The target is a type II toxin-antitoxin system RelE/ParE family toxin from Betaproteobacteria.

Target sequence: MNLVVEAQAQAELNDARDYYLEHASANIARAFLEQFERAVNLLRMHPALGTPVSARLRKLPLRRFPYWLIYRLHGETLSILAVAHQRRRPGYWSRWR

Starting nanobody, numbered sequentially along the chain: DVQLVESGGGLVQAGGSLRVSCAASGRSISDFYMGWFRQAPGKEREFVAAINANGGIKYYADSVKGRFTISRDSAKNTVYLQMNSLKPEDTAVYYCAAVEKRRGFFSNNPKDIDYWGQGTQVTVSS

Structure prediction before any mutation:
Amino acid sequence: MNLVVEAQAQAELNDARDYYLEHASANIARAFLEQFERAVNLLRMHPALGTPVSARLRKLPLRRFPYWLIYRLHGETLSILAVAHQRRRPGYWSRWR
Amino acid sequence: DVQLVESGGGLVQAGGSLRVSCAASGRSISDFYMGWFRQAPGKEREFVAAINANGGIKYYADSVKGRFTISRDSAKNTVYLQMNSLKPEDTAVYYCAAVEKRRGFFSNNPKDIDYWGQGTQVTVSS
């Protein structure tokens, strides 16, 4: 299975890391990133673990941090499409197939 | 601390393929998020691809997604970028980059890169 983090999700990861560096600590920013990678590895093993949000999209919450991983499986590729703060509106990624 | 040496650049026709390599020495690539950036004349150095320290997670710029594949070979302490369906817009110097894994994951911002290679030229002719 090929696992890819898409550009929007990459930008959101960098933004979240920077947020925690500025407003918390380097240790908390690292913990956030560790929870992200843990969740992605879990999805590699169990792609259907997340809750469906549309025909092709699922969401999985990060442990300890208020973020959703928005993802899809297409063929042999699992794509992380967004890393969305839970208080953000879901509209921008709901248009993705 | 870690030395990065790129190789495999060259001239290739549009639609062709090329693989560039980044051999690391001094430390294991398992200590780093490894990646590739590129810089065309007159442009800023831009992110191309990255792979996390254990090789399970790959990141791509939109402009290369579906055409380029990043991979690593721990036994050779080497990271590769397989470039398929090359376009003239891919013409650039390709730089290997490393970020200490203790920072958590890759960065697609050149200012966050801990170590750079010297670059290898890739030229795609029409």
């Amino acid at each position: 299975m090929n696992l890819v983090v898409e550009a929007q999700a990459q930008a959101e990861l960098n933004d979240a890391r920077d947020y925690y560096l500025e407003h918390a600590s380097a240790n908390i920013a690292r913990a956030f990133l560790e929870q992200f990678e843990r969740a992605v590895n879990l999805l590699r093993m169990h792609p259907a673990l997340g809750t469906p949000v549309s025909a092709r999209l699922r969401k999985l919450p990060l442990r300890r941090f208020p973020y959703w991983l928005i993802y899809r499986l297409h063929g042999e590729t699992l794509s992380i499409l967004a890393v969305a703060h839970q208080r953000r509106r879901p509209g921008y990624w709901s248009r993705w197939r | 601390d870690v030395q990065l040496v790129e190789s495999g650049g060259g001239l290739v026709q549009a639609g062709g393929s090329l693989r560039v390599s980044c051999a690391a020495s001094g430390r294991s690539i398992s200590d780093f998020y490894m990646g590739w950036f590129r810089q065309a004349p007159g442009k800023e150095r831009e992110f191309v691809a990255a792979i996390n320290a254990n090789g399970g997670i790959k990141y791509y710029a939109d402009s290369v997604k579906g055409r380029f594949t990043i991979s690593r070979d721990s036994a050779k302490n080497t990271v590769y970028l397989q470039m398929n369906s090359l376009k003239p817009e891919d013409t650039a110097v390709y730089y290997c980059a490393a970020v200490e894994k203790r920072r958590g994951f890759f960065s697609n911002n050149p200012k966050d890169i801990d170590y750079w290679g010297q670059g290898t030229q890739v030229t795609v002719s029409s």

Every structure and effect described here comes from a computed prediction of the complex, not from measurement.

Trial 1 makes N52P/F106Q in the starting nanobody, the first baseline. Asn52 in CDR2 hydrogen bonds to target Glu37, and Phe106 in CDR3 rests against target Gln10. The pair is predicted to destabilize the complex greatly, and the variant cannot be placed reliably on the target. Proline cannot donate a hydrogen bond and glutamine lacks the ring's broad face, so either could be responsible.

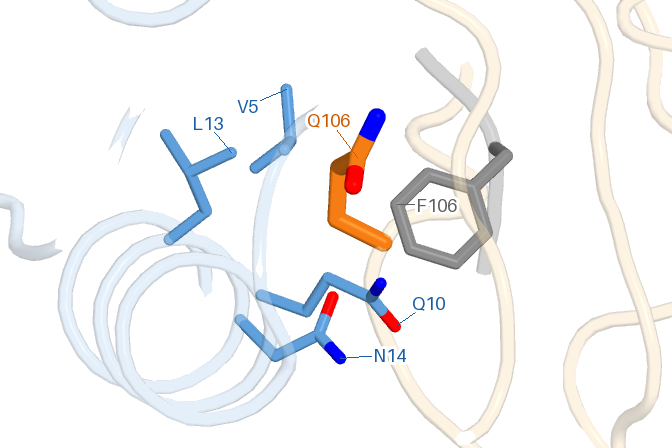
F106Q laid onto the baseline pose near target Gln10, Leu13 and Asn14, with the old side chain gray, the new one orange and target residues blue. These views use one predicted model apiece and draw its polar contacts as dashes; the text goes by what most predictions agree on, which may be fewer bonds.

Trial 2, N52E/F105I, replaces the same partner of target Glu37 along with CDR3's Phe105, which lies against target Arg17 and Leu33. This variant is predicted to bind far more weakly, and its pose is uncertain. A glutamate at 52 would plausibly repel Glu37, though the isoleucine may also contribute.

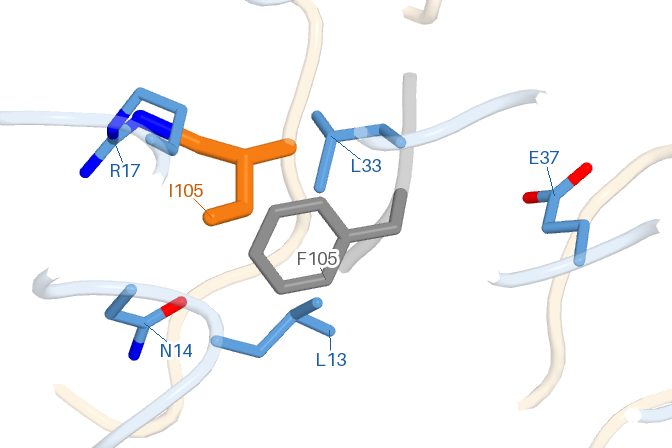
F105I with target Arg17, Leu33 and Glu37.

Trial 3 is Y33L/R102S. Tyr33 in CDR1 leans on target Glu37 and hydrogen bonds to it, while Arg102 in CDR3 only grazes target Arg30. The result is computed to be strongly unfavorable, with no dependable binding mode. Leucine has no hydroxyl to offer Glu37, but the loss of Arg102 could matter too.

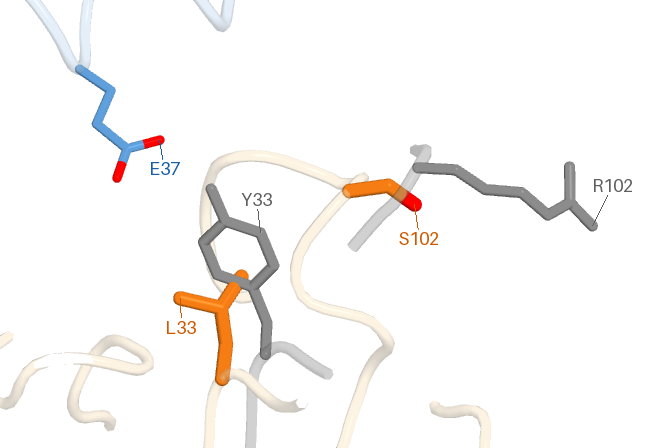
Y33L/R102S with target Glu37.

In trial 4, N52T/S107G, the residues replaced are Asn52, bonded to target Glu37, and CDR3's Ser107, which brushes target Asn14 and Arg17. The variant comes out far behind in the prediction and has no clear pose. Threonine may be too short to reach Glu37, and glycine may loosen the loop.

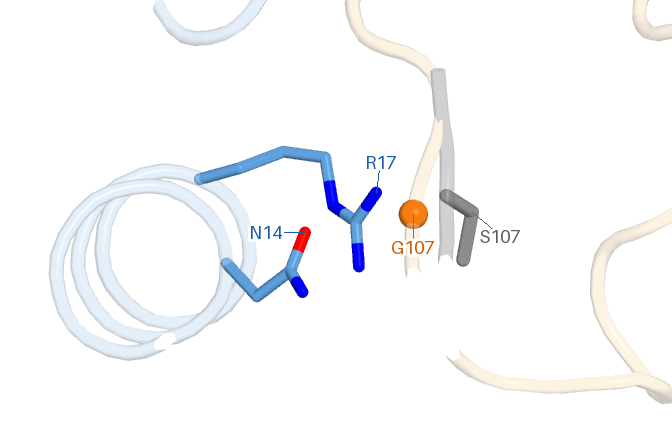
S107G laid onto the baseline pose beside target Asn14 and Arg17.

Trial 5 combines I57T/F105M. Ile57 in CDR2 nestles among target Leu3, Glu37 and Val40, and Phe105 meets target Arg17 and Leu33. Much weaker binding is predicted, and the placement is unreliable. A smaller, polar threonine probably suits the Leu3 and Val40 patch poorly, although the methionine's share is unknown.

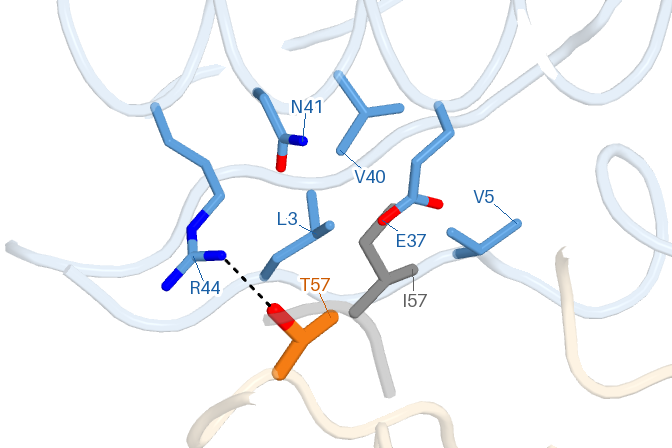
I57T with target Leu3, Glu37 and Val40.

Trial 6, G104I/N108Q, alters two CDR3 residues: Gly104, in slight contact with target Leu33, and Asn108, which hydrogen bonds to target Asn14. Together they are computed to be highly unfavorable, leaving the pose unresolved. The longer glutamine may misplace its amide, or isoleucine may fit this stretch of the loop badly.

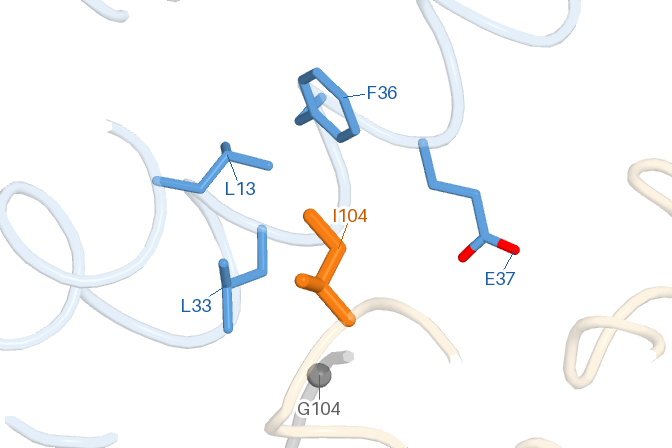
G104I with target Leu33, Phe36 and Glu37.

Trial 7 is K58H/N108E. Lys58 in CDR2 pairs backbone to backbone with Val5 on a target strand, and Asn108 bonds to target Asn14. The changes are predicted to destabilize the complex severely, and no trustworthy pose emerges. Histidine could in principle keep the backbone bond, so suspicion falls somewhat more on glutamate, whose side chain cannot donate a hydrogen bond as asparagine does.

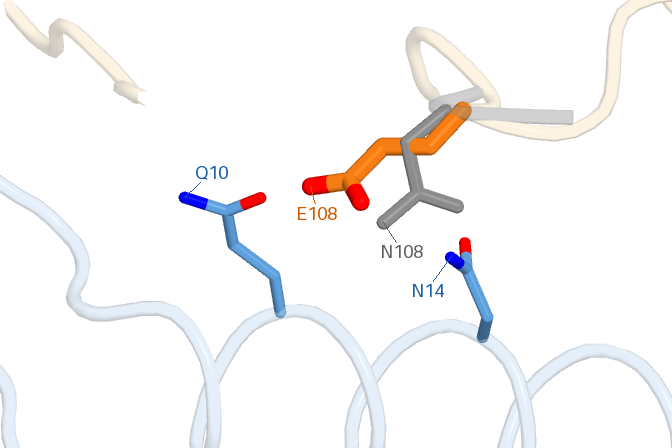
N108E laid onto the baseline pose near target Gln10 and Asn14.

Trial 8, R102V/F105L, removes Arg102 from its faint contact with target Arg30 and Phe105 from target Arg17 and Leu33. It comes out behind in the prediction, though by less than the earlier variants. The pose is again uncertain. Leucine may preserve part of the ring's nonpolar contact, but the two effects cannot be separated.

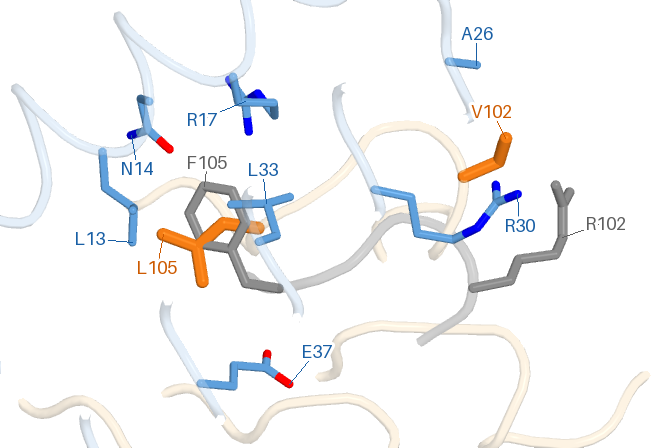
R102V/F105L with target Arg17, Arg30 and Leu33.

Trial 9 makes Y33R/Y59D. Tyr33 bonds to target Glu37, and Tyr59 in CDR2 covers target Val5 and Gln10. The prediction is for far weaker binding, without a settled pose. Arginine might pair with Glu37, but a short, charged aspartate is probably a poor substitute for a ring lying against valine.

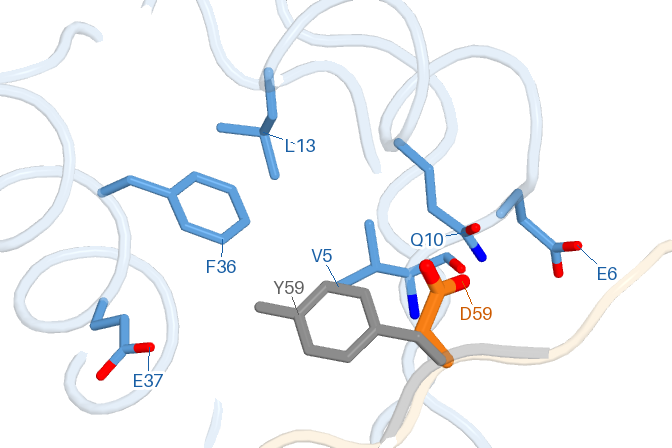
Y59D laid onto the baseline pose near target Val5 and Gln10.

Trial 10 is G56Y/R102S. The backbone of Gly56 in CDR2 hydrogen bonds to target Arg44, and Arg102 lies at the edge of target Arg30. This combination falls far behind in the prediction, and no reliable contacts are available to explain why. Every variant so far that lacks Arg102 has lost ground, so the tyrosine need not be the cause.

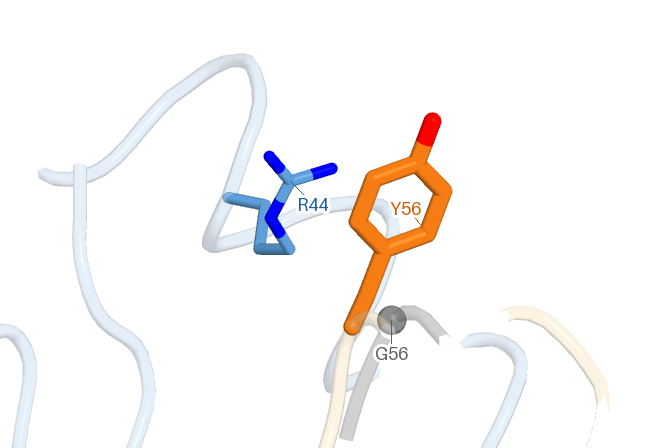
G56Y with target Arg44.

Trial 11, F105G/S107T, changes Phe105, against target Arg17 and Leu33, and Ser107, lightly touching target Asn14 and Arg17. It is computed to be very unfavorable, and the binding mode is undetermined. Removing the whole side chain at 105 likely costs packing and makes CDR3 more flexible, with threonine's role unclear.

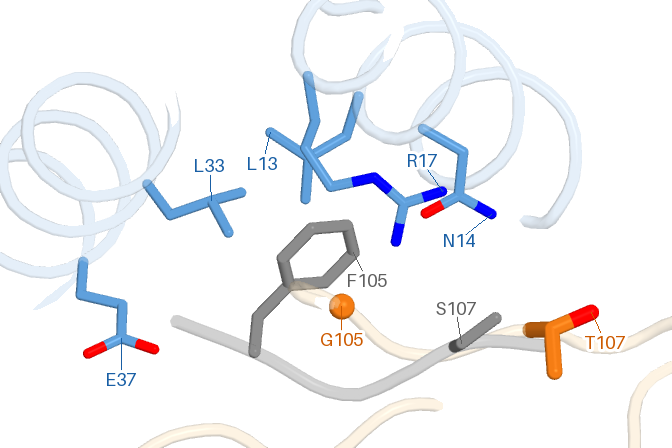
F105G/S107T with target Asn14, Arg17 and Leu33.

Trial 12 makes G104T/N109R in CDR3. Gly104 just reaches target Leu33, and Asn109 has no consistent partner on the target. The pair is predicted to stabilize the complex and becomes the baseline. Thr104 now sits against Leu33, and Arg109 forms a salt bridge with target Asp18, despite lying near the positive Arg17. Binder Asn108 also gains a hydrogen bond to target Gln10. The added charge pair and packing probably outweigh the repulsion, though neither change is tested alone.

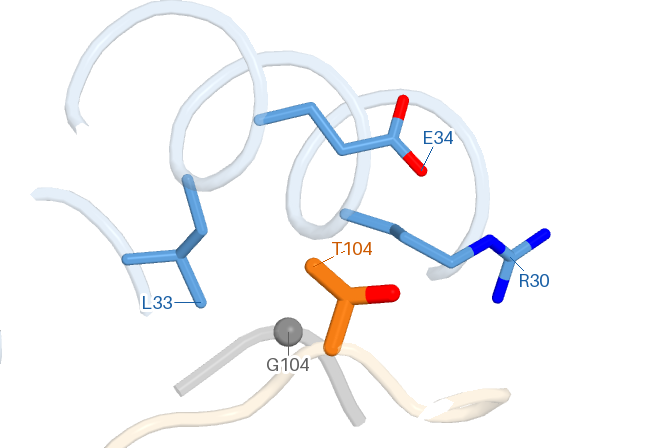
G104T with target Arg30, Leu33 and Glu34.

Trial 13 applies G56Y/R103S to that baseline. Gly56 offers only its backbone to target Arg44, and Arg103 in CDR3 skims target Arg30. The variant is predicted to bind more tightly, and both changes are carried forward. Tyr56 spreads over target Leu3, Asn41 and Arg44 and hydrogen bonds to the backbone of Glu37, while Ser103 makes no lasting contact. The ring seems to fill space that glycine leaves empty, and dropping Arg103 may ease repulsion from Arg30. G56Y also appears in trial 10, so its partner change or the different baseline presumably accounts for the opposite result.

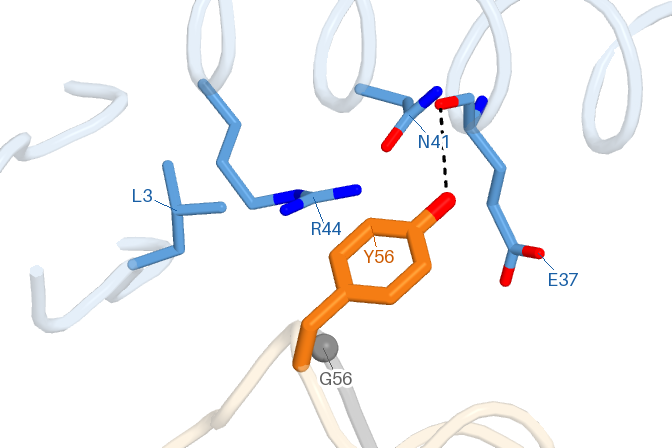
G56Y with target Leu3, Glu37, Asn41 and Arg44.

Trial 14 is Y56R/R102V. Tyr56 holds the contacts just described, and in this baseline Arg102 has a backbone hydrogen bond to target Arg30. A large destabilization of the complex is predicted. Arg56 ends up close to target Arg44, Val102 only grazes Arg30, and binder Lys58 loses a backbone bond that the baseline makes with target Leu3. Trading ring packing for charge repulsion is a likely cause, possibly compounded by the loss of Arg102.

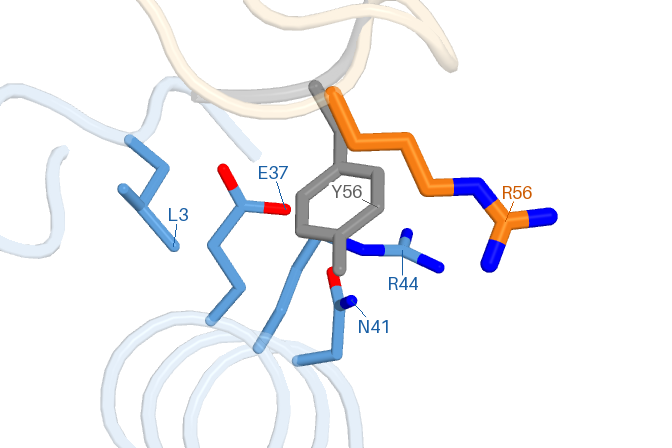
Y56R with target Leu3, Glu37, Asn41 and Arg44.

Trial 15, Y56G/T104L, takes the ring away from target Leu3, Asn41 and Arg44 and replaces Thr104, which by now touches target Leu33 only lightly. The changes are computed to be unfavorable. Gly56 keeps only faint contact with Leu3 and Arg44, and Leu104 finds no steady partner. This fits a useful role for the tyrosine, although leucine may add to the loss.

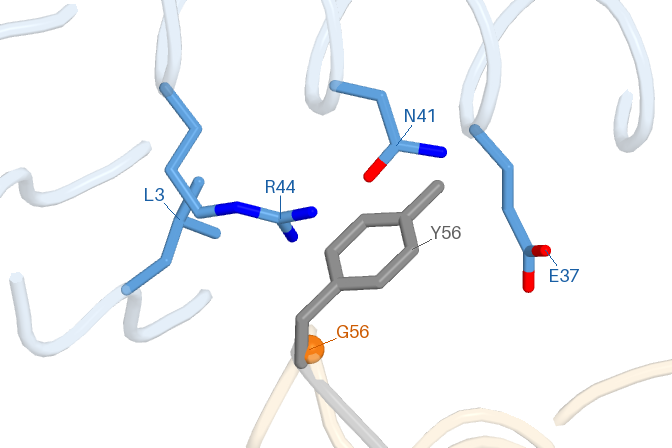
Y56G with target Leu3, Glu37, Asn41 and Arg44.

Trial 16 makes K58R/Y59A. The Lys58 backbone pairs with target Leu3 and Val5, and Tyr59 lies over target Val5 and Gln10. This variant is predicted to bind much more weakly. Arg58 keeps the backbone pairing, but Ala59 reaches only Gln10. The binder's framework residues Tyr60 and Lys65 lose their packing against target Val4 and Glu6, and its Phe105 shifts from target Arg17 to Phe36. The missing ring at 59 is the likelier cause, since it may seat this whole edge of the nanobody.

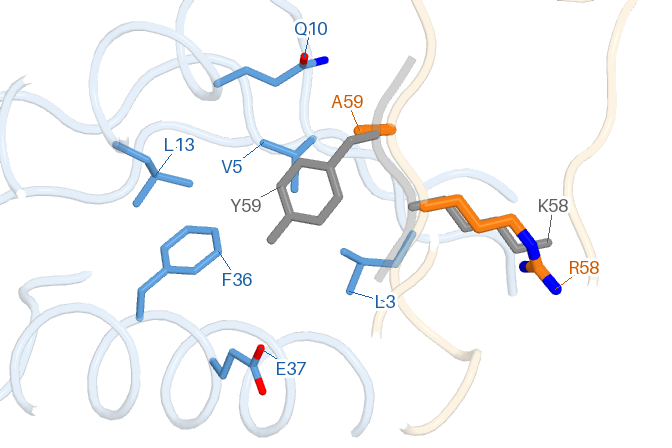
K58R/Y59A with target Leu3, Val5 and Gln10.

Trial 17 is F105H/D112E in CDR3. In the baseline, Phe105 rests on target Arg17, and Asp112 forms a salt bridge with the same arginine. The variant comes out ahead in the prediction and becomes the baseline. His105 lies against target Leu33, Glu34 and Glu37 and hydrogen bonds to Glu37, while Glu112 keeps the salt bridge. Binder Asn52 regains its bond to Glu37, and binder Tyr33 loses contact with that residue. A ring that can also donate a hydrogen bond plausibly suits this acidic patch, though the longer Glu112 may share the credit.

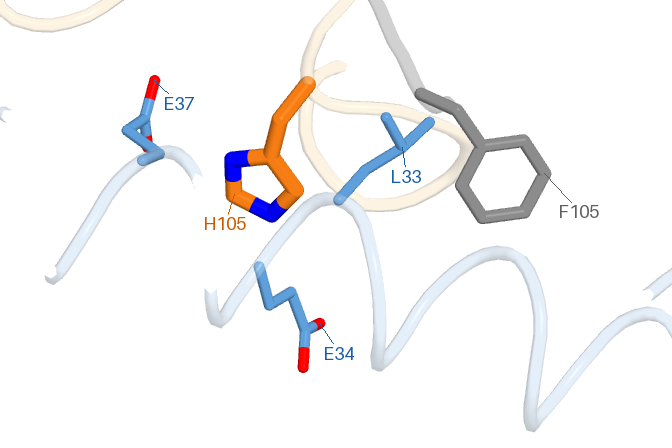
F105H with target Leu33, Glu34 and Glu37, the old binder laid onto the new pose.

Trial 18, I57H/Y59M, changes Ile57, set among target Leu3, Glu37 and Val40, and Tyr59, over target Val5 and Gln10. The pair is computed to be strongly unfavorable, and the pose becomes uncertain. Histidine may be too polar or the wrong shape for the isoleucine's niche, and methionine lacks tyrosine's flat face.

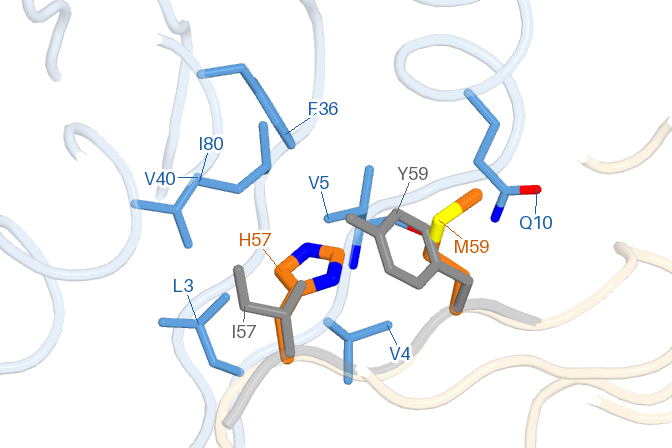
I57H/Y59M laid onto the baseline pose near target Leu3, Val5, Gln10 and Val40.

The best design is the one from trial 17, carrying G56Y/R103S/G104T/F105H/N109R/D112E. It is predicted to bind far more tightly than the starting nanobody, and its interface is modelled with confidence.

Final sequence: DVQLVESGGGLVQAGGSLRVSCAASGRSISDFYMGWFRQAPGKEREFVAAINANGYIKYYADSVKGRFTISRDSAKNTVYLQMNSLKPEDTAVYYCAAVEKRSTHFSNRPKEIDYWGQGTQVTVSS

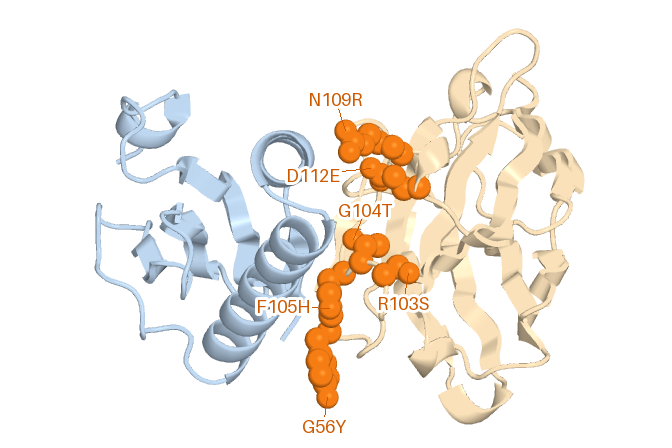
The final complex, with the target pale blue, the binder pale orange and the side chains that differ from the start as orange spheres.

The predictions favor a binder that grips both the target's N-terminal strand and the neighboring helices. In CDR2, they favor an aromatic residue at 56 against target Asn41 and Arg44, a nonpolar Ile57 against target Leu3 and Val40, backbone pairing from position 58 to the strand, and Tyr59 over target Val5 and Gln10. Framework Tyr60 and Lys65 extend this edge to target Val4 and Glu6. Target Glu37 is best served by hydrogen bond donors, here Asn52 and His105. In CDR3, Phe106 covers target Gln10 and Leu13, Asn108 bonds to target Gln10 and Asn14, and Arg109 and Glu112 supply opposite charges for target Asp18 and Arg17.

The predictions argue against an acid at binder position 52 or 108, a positive charge at 56, polar residues at 57, loss of the ring at 59, 105 or 106, and replacement of Arg102 despite its sparse contacts. Because every trial changes two residues, these preferences for individual positions remain inferences.